Biochemist: The target is an RNA-binding protein from Gammaproteobacteria: MIVADNGLTEGVLAELERALNDHELIKVQLRVAEREDRLAAIEALCQSGRAELVQVIGKMALLYRKNPKPNRNLSNVIRHQG

The starting binder is an antibody Fv: VH: QVQLQQSDAELVKPGASVKISCKASGYLSPGSSIHWAKQKPEQGLEWIGYIQRLLDAIKYNEKFKGKATLTADKSSSTAYMQLNSLTSEDSAVYFCKRIPDDHWGQGTTLTVSS VL: DIQMTQSPASLSVSVGETVTITCRASENINGNLAWYQQKQGKSPQLLVYAASNLADGVPSRFSGSGSGTQYSLKINSLQSEDFGSYYCQHYYSAPETFGGGTRLEIK

In silico complex, binder last:
Amino acid sequence: MIVADNGLTEGVLAELERALNDHELIKVQLRVAEREDRLAAIEALCQSGRAELVQVIGKMALLYRKNPKPNRNLSNVIRHQG
Amino acid sequence: QVQLQQSDAELVKPGASVKISCKASGYLSPGSSIHWAKQKPEQGLEWIGYIQRLLDAIKYNEKFKGKATLTADKSSSTAYMQLNSLTSEDSAVYFCKRIPDDHWGQGTTLTVSS
Amino acid sequence: DIQMTQSPASLSVSVGETVTITCRASENINGNLAWYQQKQGKSPQLLVYAASNLADGVPSRFSGSGSGTQYSLKINSLQSEDFGSYYCQHYYSAPETFGGGTRLEIK
């Protein structure tokens, strides 16, 4: 998913919730020019998503949140455990 | 499953400081956050703040800035909360919890008595 | 700071009844709301996150709903183990404020 300079809009937060529920492990591309603003956005995504920050690589953040009732066809964790 | 073990109850005099620990039983991912909350008898819960090591992120409720200091030991799975300049208003049960999975420690009772 | 107004403050009900507890946020919190149960002398336990998602192991008689500024926790067919205190908490921004709590007592 992508987060731009408009930050954590209602639409971004709804997408975040769906992505974490469906995939559990997600890539977030931060199209935010200033580094300090990118780190603030990552922190806010983790707070709102109640997610673990797994890794930051450049302008990409990897977020994880376990779904107690995962969709085995959509989960990036379950699909990759094979 | 990670469990959080908090340090034992404390009885201290006004003006002292205490350091409450919150130790995970297994690996505590640097990207997890440890949150702290206060609960006085017959009162609700107050959020104090959180610490997350991966971004060096620390957030405080403004009410607790100067009162509480949150730290974490990089070499162990332990987070700490120091409370300074204690008064009777600081007497409470203090909890830690881990995000994302919302596991809570058992609580640490602090009694500040003259 | 976002304030959470939780109601009722206390409720006396019988086993088998349906209970609804509400939380109102002073600003839109976009579904970033959790519900906790706390038994006397124990730590809080997560019931619901993201307004409507049941936490692992929580019985299906619990349900959360709401959006924007208005949120509810519903307990269908109350069981004896459901007595205790309930708290909402938003996690939209810092500080992550709790509601004032609801004490649920057996009639």

Where does it sit?

Structural biologist: On the target's helix around Glu43 to Ser48, the following loop with Arg50, the strand from Glu52 to Val56, and another helix bearing Leu13 and Glu17. Numbering is sequential along each chain; antibody residues are marked VH or VL, and unmarked ones are the target's. All the structures and binding changes here are computed, not measured.

Biochemist: What does VH Pro100 to Val do?

Structural biologist: This CDR-H3 proline rests against Ala51 and Glu52. Predicted binding is essentially unchanged. Valine keeps only the Glu52 contact, and VH Leu55 loses touch with Ile42, apparently at little cost. Proline stays.

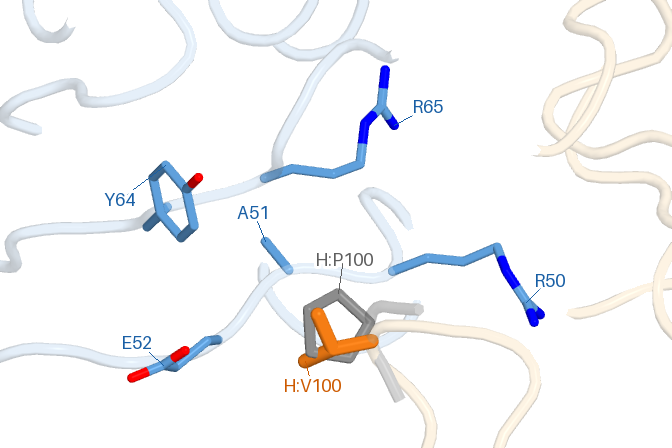
VH Pro100 to Val near Arg50, Ala51 and Glu52, with the old side chain gray, the new one orange and target residues blue. These views use one predicted model apiece and draw its polar contacts as dashes; the text counts only contacts that most of the models share.

Biochemist: And VH Leu55 to Tyr?

Structural biologist: The leucine, in CDR-H2, nestles against Ile42, Glu43 and Leu53. The mutant is predicted to bind far worse. It has no reliable placement on the target; perhaps a rigid ring cannot fit between helix and strand.

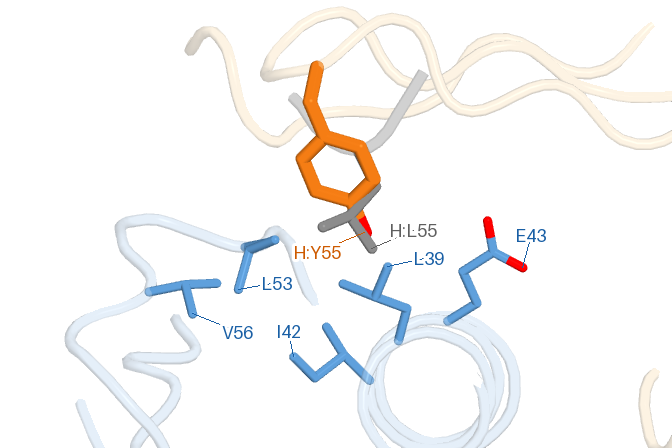
VH Leu55 to Tyr, with Leu39, Ile42, Glu43, Leu53 and Val56.

Biochemist: What about VH Gly31 to His?

Structural biologist: This CDR-H1 glycine makes a backbone-to-backbone hydrogen bond with Leu53. Predicted binding is far weaker, and the docking becomes uncertain. Backbones pair at close range, which may leave no room for histidine.

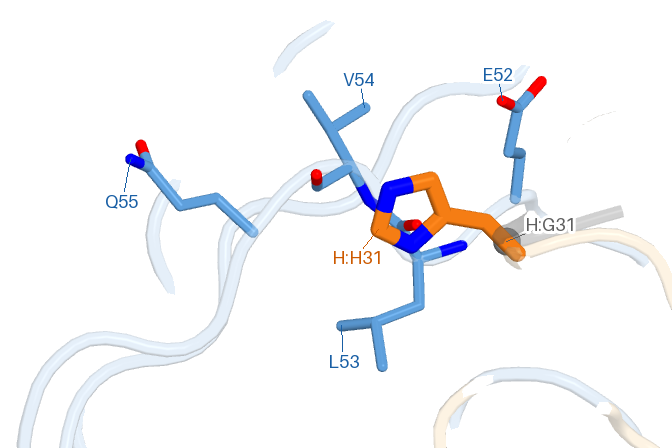
VH Gly31 to His beside the strand from Glu52 to Gln55.

Biochemist: Back at VH Leu55, how does Trp fare?

Structural biologist: It replaces the same contacts with Ile42, Glu43 and Leu53, and is predicted to bind much worse. Again no trustworthy complex emerges. Both aromatics seem too bulky for a spot that accommodates leucine.

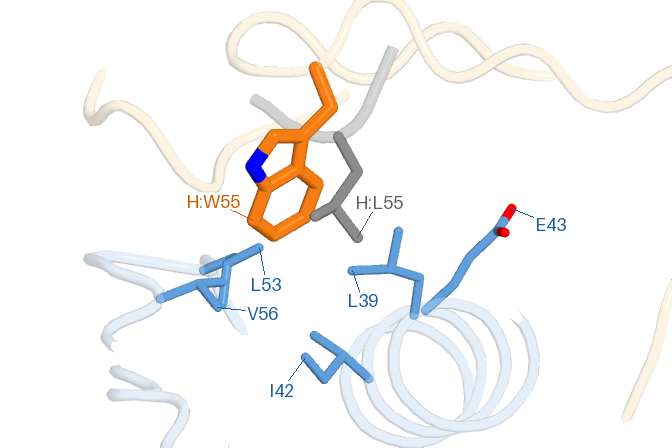
VH Leu55 to Trp, overlaid on the parent's pose near Ile42, Glu43 and Leu53.

Biochemist: On the other chain, VL Ala50 to Gly?

Structural biologist: The CDR-L2 alanine leans on Glu17. Predicted binding is about the same. Glycine only grazes Glu17, so the methyl group probably contributes little. The parent stands.

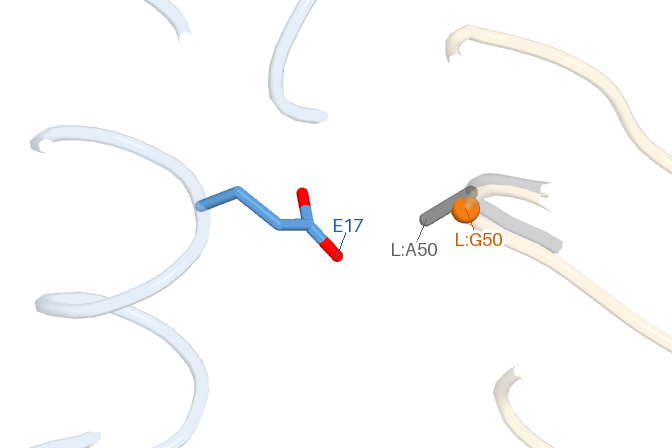
VL Ala50 to Gly beside Glu17.

Biochemist: VL Ser93 to Thr?

Structural biologist: That CDR-L3 serine just brushes Gln47. The mutant is predicted to bind much like the parent. Threonine makes no lasting contact, suggesting a peripheral position, and it is not kept.

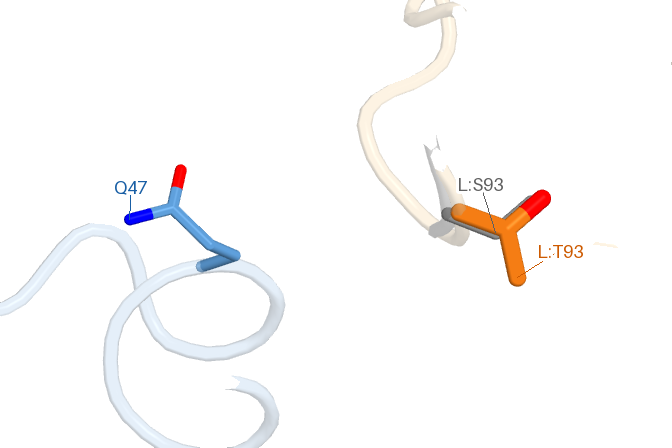
VL Ser93 to Thr near Gln47.

Biochemist: What if VL Tyr49 to Trp comes with VL Ala94 to Asp?

Structural biologist: The framework tyrosine lies against Arg65, while the alanine hardly reaches Gln47. Together they leave predicted binding about level. Tryptophan still meets Arg65, and aspartate finds no steady partner. VL Glu96 gains a salt bridge to Arg50 but stops packing against Gln47, possibly an even trade. Neither mutation is retained.

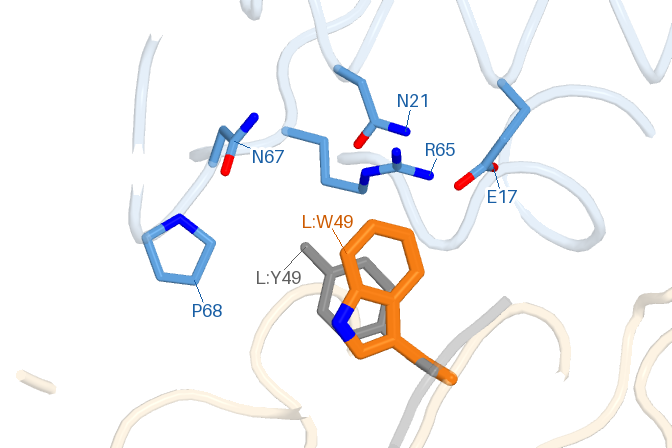
VL Tyr49 to Trp, with Glu17, Asn21, Arg65 and Pro68.

Biochemist: How about VH Ser29 to Arg?

Structural biologist: This CDR-H1 serine touches Glu52 and hydrogen-bonds to it. Predicted binding hardly moves. Arginine forms a salt bridge with Glu52, but shedding water and ordering a long side chain may cancel the benefit. Serine remains.

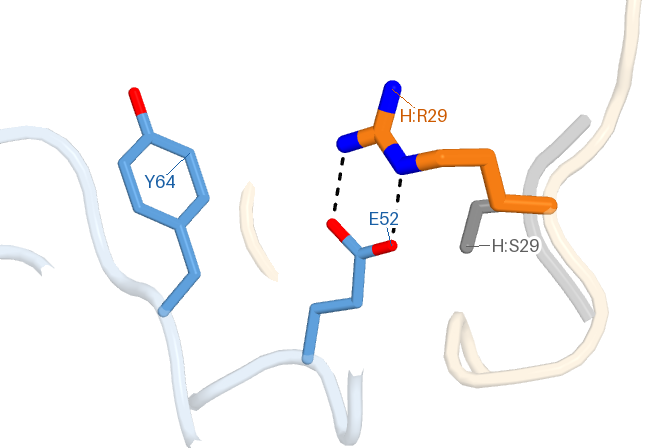
VH Ser29 to Arg, with Glu52 and Tyr64.

Biochemist: And VH Gly31 to Ala?

Structural biologist: This is the glycine paired with the Leu53 backbone. The mutant is predicted to bind far worse, with no dependable pose. Since even a methyl group does what histidine does, the position likely needs glycine's lack of bulk or its unusual backbone angles.

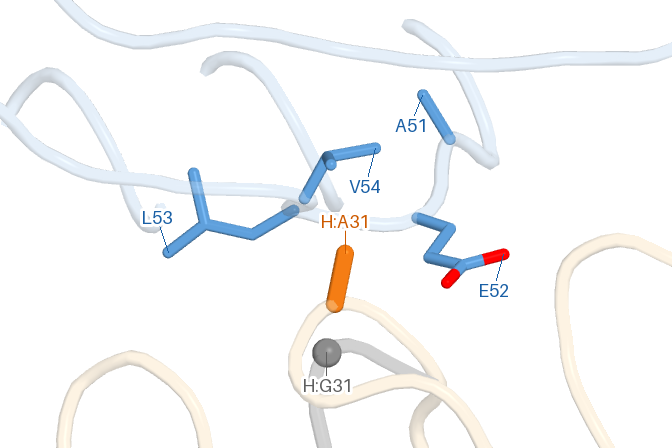
VH Gly31 to Ala, laid onto the parent's pose beside Ala51 to Val54.

Biochemist: What happens with VL Asn32 to Arg?

Structural biologist: The asparagine, in CDR-L1, contacts Ser48 and hydrogen-bonds to it. Predicted binding is stronger, and this mutant becomes the parent. Arginine lies against both Leu13 and Ser48 and hydrogen-bonds to their backbones. Its length probably helps by spanning the two helices.

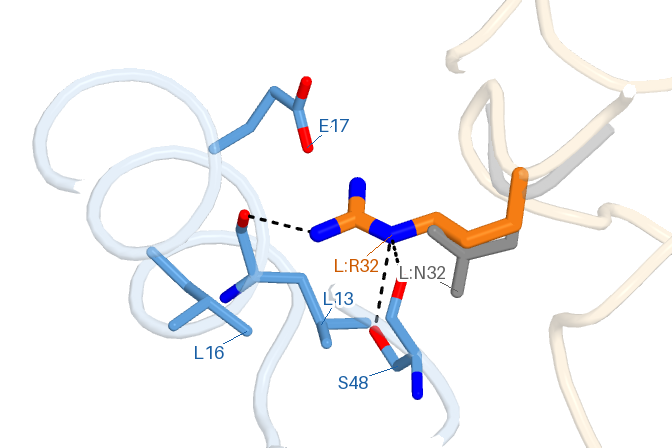
VL Asn32 to Arg among Leu13, Leu16, Glu17 and Ser48.

Biochemist: VL Tyr91 to Phe?

Structural biologist: This CDR-L3 ring sits against Ser48 and Arg50. The mutant is predicted to bind worse, so tyrosine stays. Phenylalanine touches the same residues, and the contacts do not explain why the hydroxyl matters.

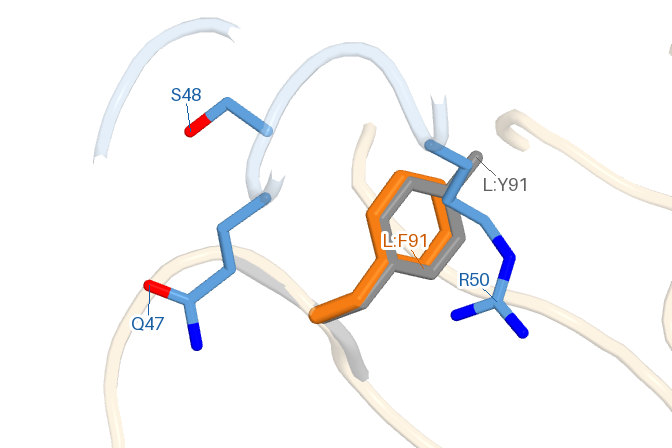
VL Tyr91 to Phe, with Gln47, Ser48 and Arg50.

Biochemist: What about VH Pro30 to Glu together with VL Asn53 to Arg?

Structural biologist: The proline has no steady target contact; in this parent, the CDR-L2 asparagine hydrogen-bonds to Asn21. The double mutant is predicted to bind better, and both mutations carry forward. Arginine keeps that bond, packs against Asn21 and forms a salt bridge with Glu17, though it also nears the positive Arg65. The glutamate finds no partner, while VH Tyr50 gains contact with Gln47. The salt bridge is a plausible contributor, but the two mutations cannot be credited separately.

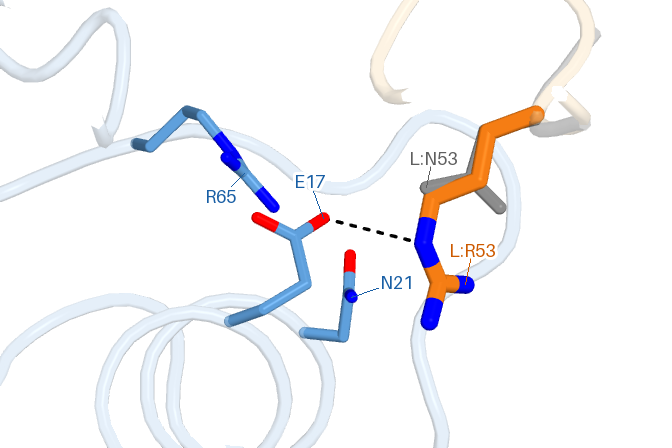
VL Asn53 to Arg, with Glu17, Asn21 and Arg65.

Biochemist: VH Leu54 to Val?

Structural biologist: That CDR-H2 leucine touches Leu53. Predicted binding is little changed. Valine reaches Leu53 too, so a shorter hydrophobic group seems sufficient, but the parent keeps leucine.

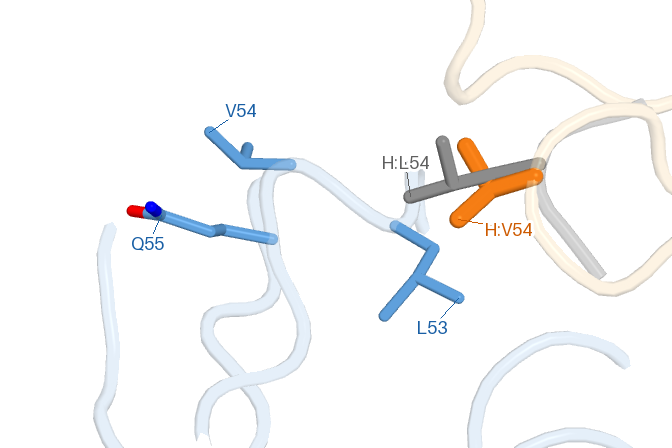
VH Leu54 to Val beside Leu53, Val54 and Gln55.

Biochemist: Returning to VL Arg32, what does Leu do?

Structural biologist: The arginine has those packing contacts and backbone hydrogen bonds with Leu13 and Ser48. The mutant is predicted to bind better and becomes the parent. Leucine settles against Leu8 and Leu13, while VL Asn30 leaves Leu13 and VL Glu96 lets go of Gln47, suggesting a shifted pose. Covering the hydrophobic patch seems worth more than the lost hydrogen bonds; arginine's carbon chain may have done part of that job.

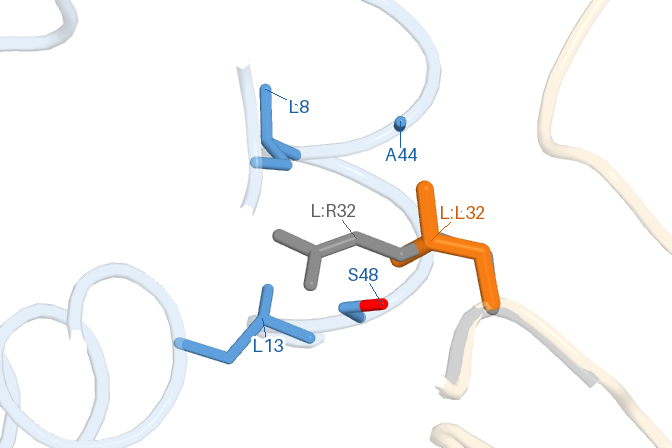
VL Arg32 to Leu near Leu8, Leu13, Ala44 and Ser48, with the old binder laid onto the new pose.

Biochemist: And VL Leu32 to Ser?

Structural biologist: That replaces the side chain resting on Leu8 and Leu13. Predicted binding is weaker. Serine merely skims Ser48 and is presumably too short and polar to cover the patch. Leucine is retained.

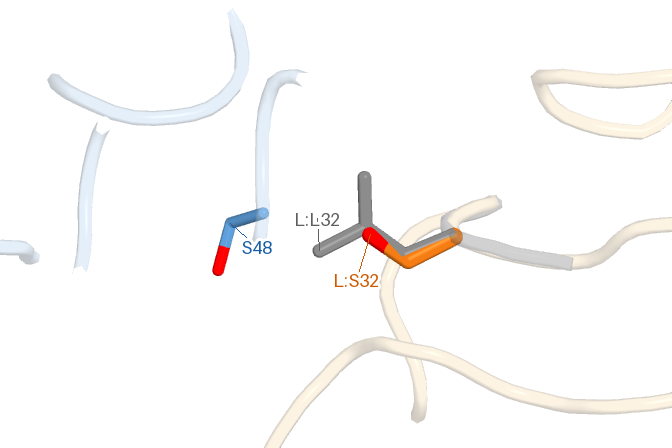
VL Leu32 to Ser near Ser48, with the old binder laid onto the new pose.

Biochemist: VH Arg98 to Lys?

Structural biologist: In the current parent, this CDR-H3 arginine forms a salt bridge with Glu52. The mutant is predicted to bind about equally well. Lysine holds no steady contact, so the bridge appears dispensable. The parent is unchanged.

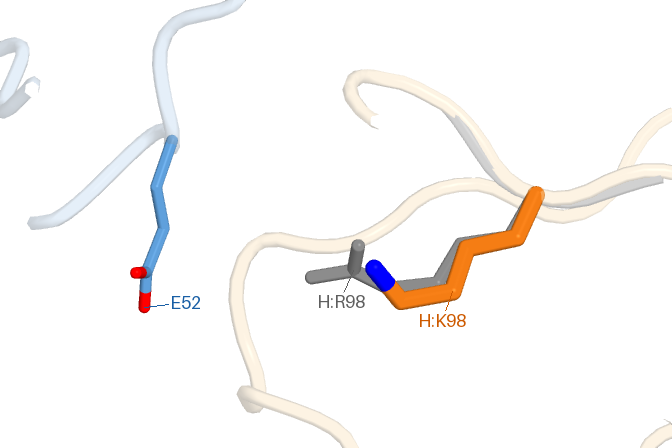
VH Arg98 to Lys near Glu52.

Biochemist: How does VH Ile99 to Val do alongside VL Leu32 to Asp?

Structural biologist: The CDR-H3 isoleucine now presses on Cys46 and Gln47, and the leucine on Leu8 and Leu13. Predicted binding is far weaker, and no convincing pose remains. A charge against the hydrophobic patch is a likely problem, but the shorter valine could contribute too. Neither is kept.

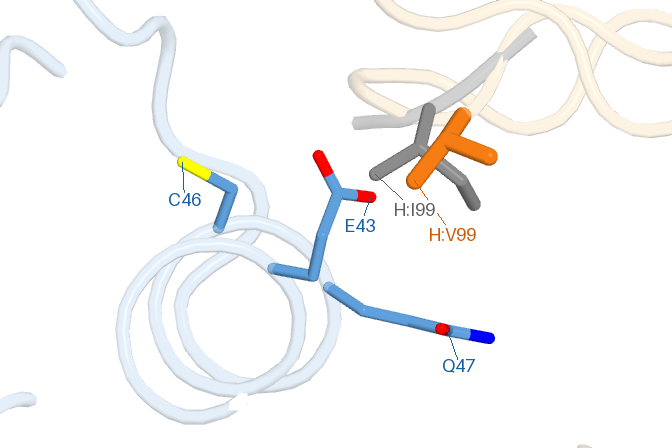
VH Ile99 to Val, overlaid on the parent's pose with Glu43, Cys46 and Gln47.

Biochemist: Which design comes out best overall?

Structural biologist: The one carrying VH Pro30 to Glu, VL Asn32 to Leu and VL Asn53 to Arg. It is predicted to bind far better than the start, with a confidently modelled interface.

Its sequence is: VH: QVQLQQSDAELVKPGASVKISCKASGYLSEGSSIHWAKQKPEQGLEWIGYIQRLLDAIKYNEKFKGKATLTADKSSSTAYMQLNSLTSEDSAVYFCKRIPDDHWGQGTTLTVSS VL: DIQMTQSPASLSVSVGETVTITCRASENINGLLAWYQQKQGKSPQLLVYAASRLADGVPSRFSGSGSGTQYSLKINSLQSEDFGSYYCQHYYSAPETFGGGTRLEIK

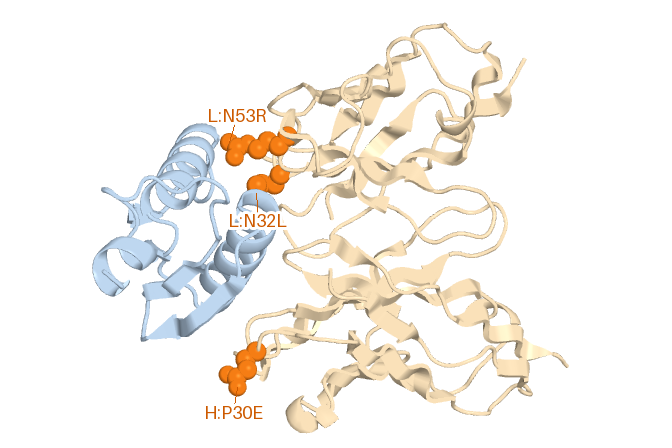
The final complex, with the target pale blue, the binder pale orange and side chains that differ from the start as orange spheres.

Biochemist: So what does this target want from a binder?

Structural biologist: The predictions favor hydrophobic side chains of moderate size on two patches: leucine at VL 32 against Leu8 and Leu13, and VH Leu54 and VH Leu55 along the strand at Leu53. They favor glycine at VH 31 and tyrosine at VL 91, which hydrogen-bonds to Ser48 in the final model. Between the patches, VH Ile99 and VH Pro100 cover the stretch from Cys46 to Glu52.

The target's glutamates take polar partners: VH Ser33 and VH His35 at Glu43, VH Lys59 at Glu36, and VL Arg53 at Glu17, although the first three are not varied and the last arrives in a pair. Salt bridges to Glu52 make little predicted difference. The predictions argue against aromatics at VH 55, even a small side chain at VH 31, removing the VL Tyr91 hydroxyl, and short polar or, less certainly, acidic residues at VL 32.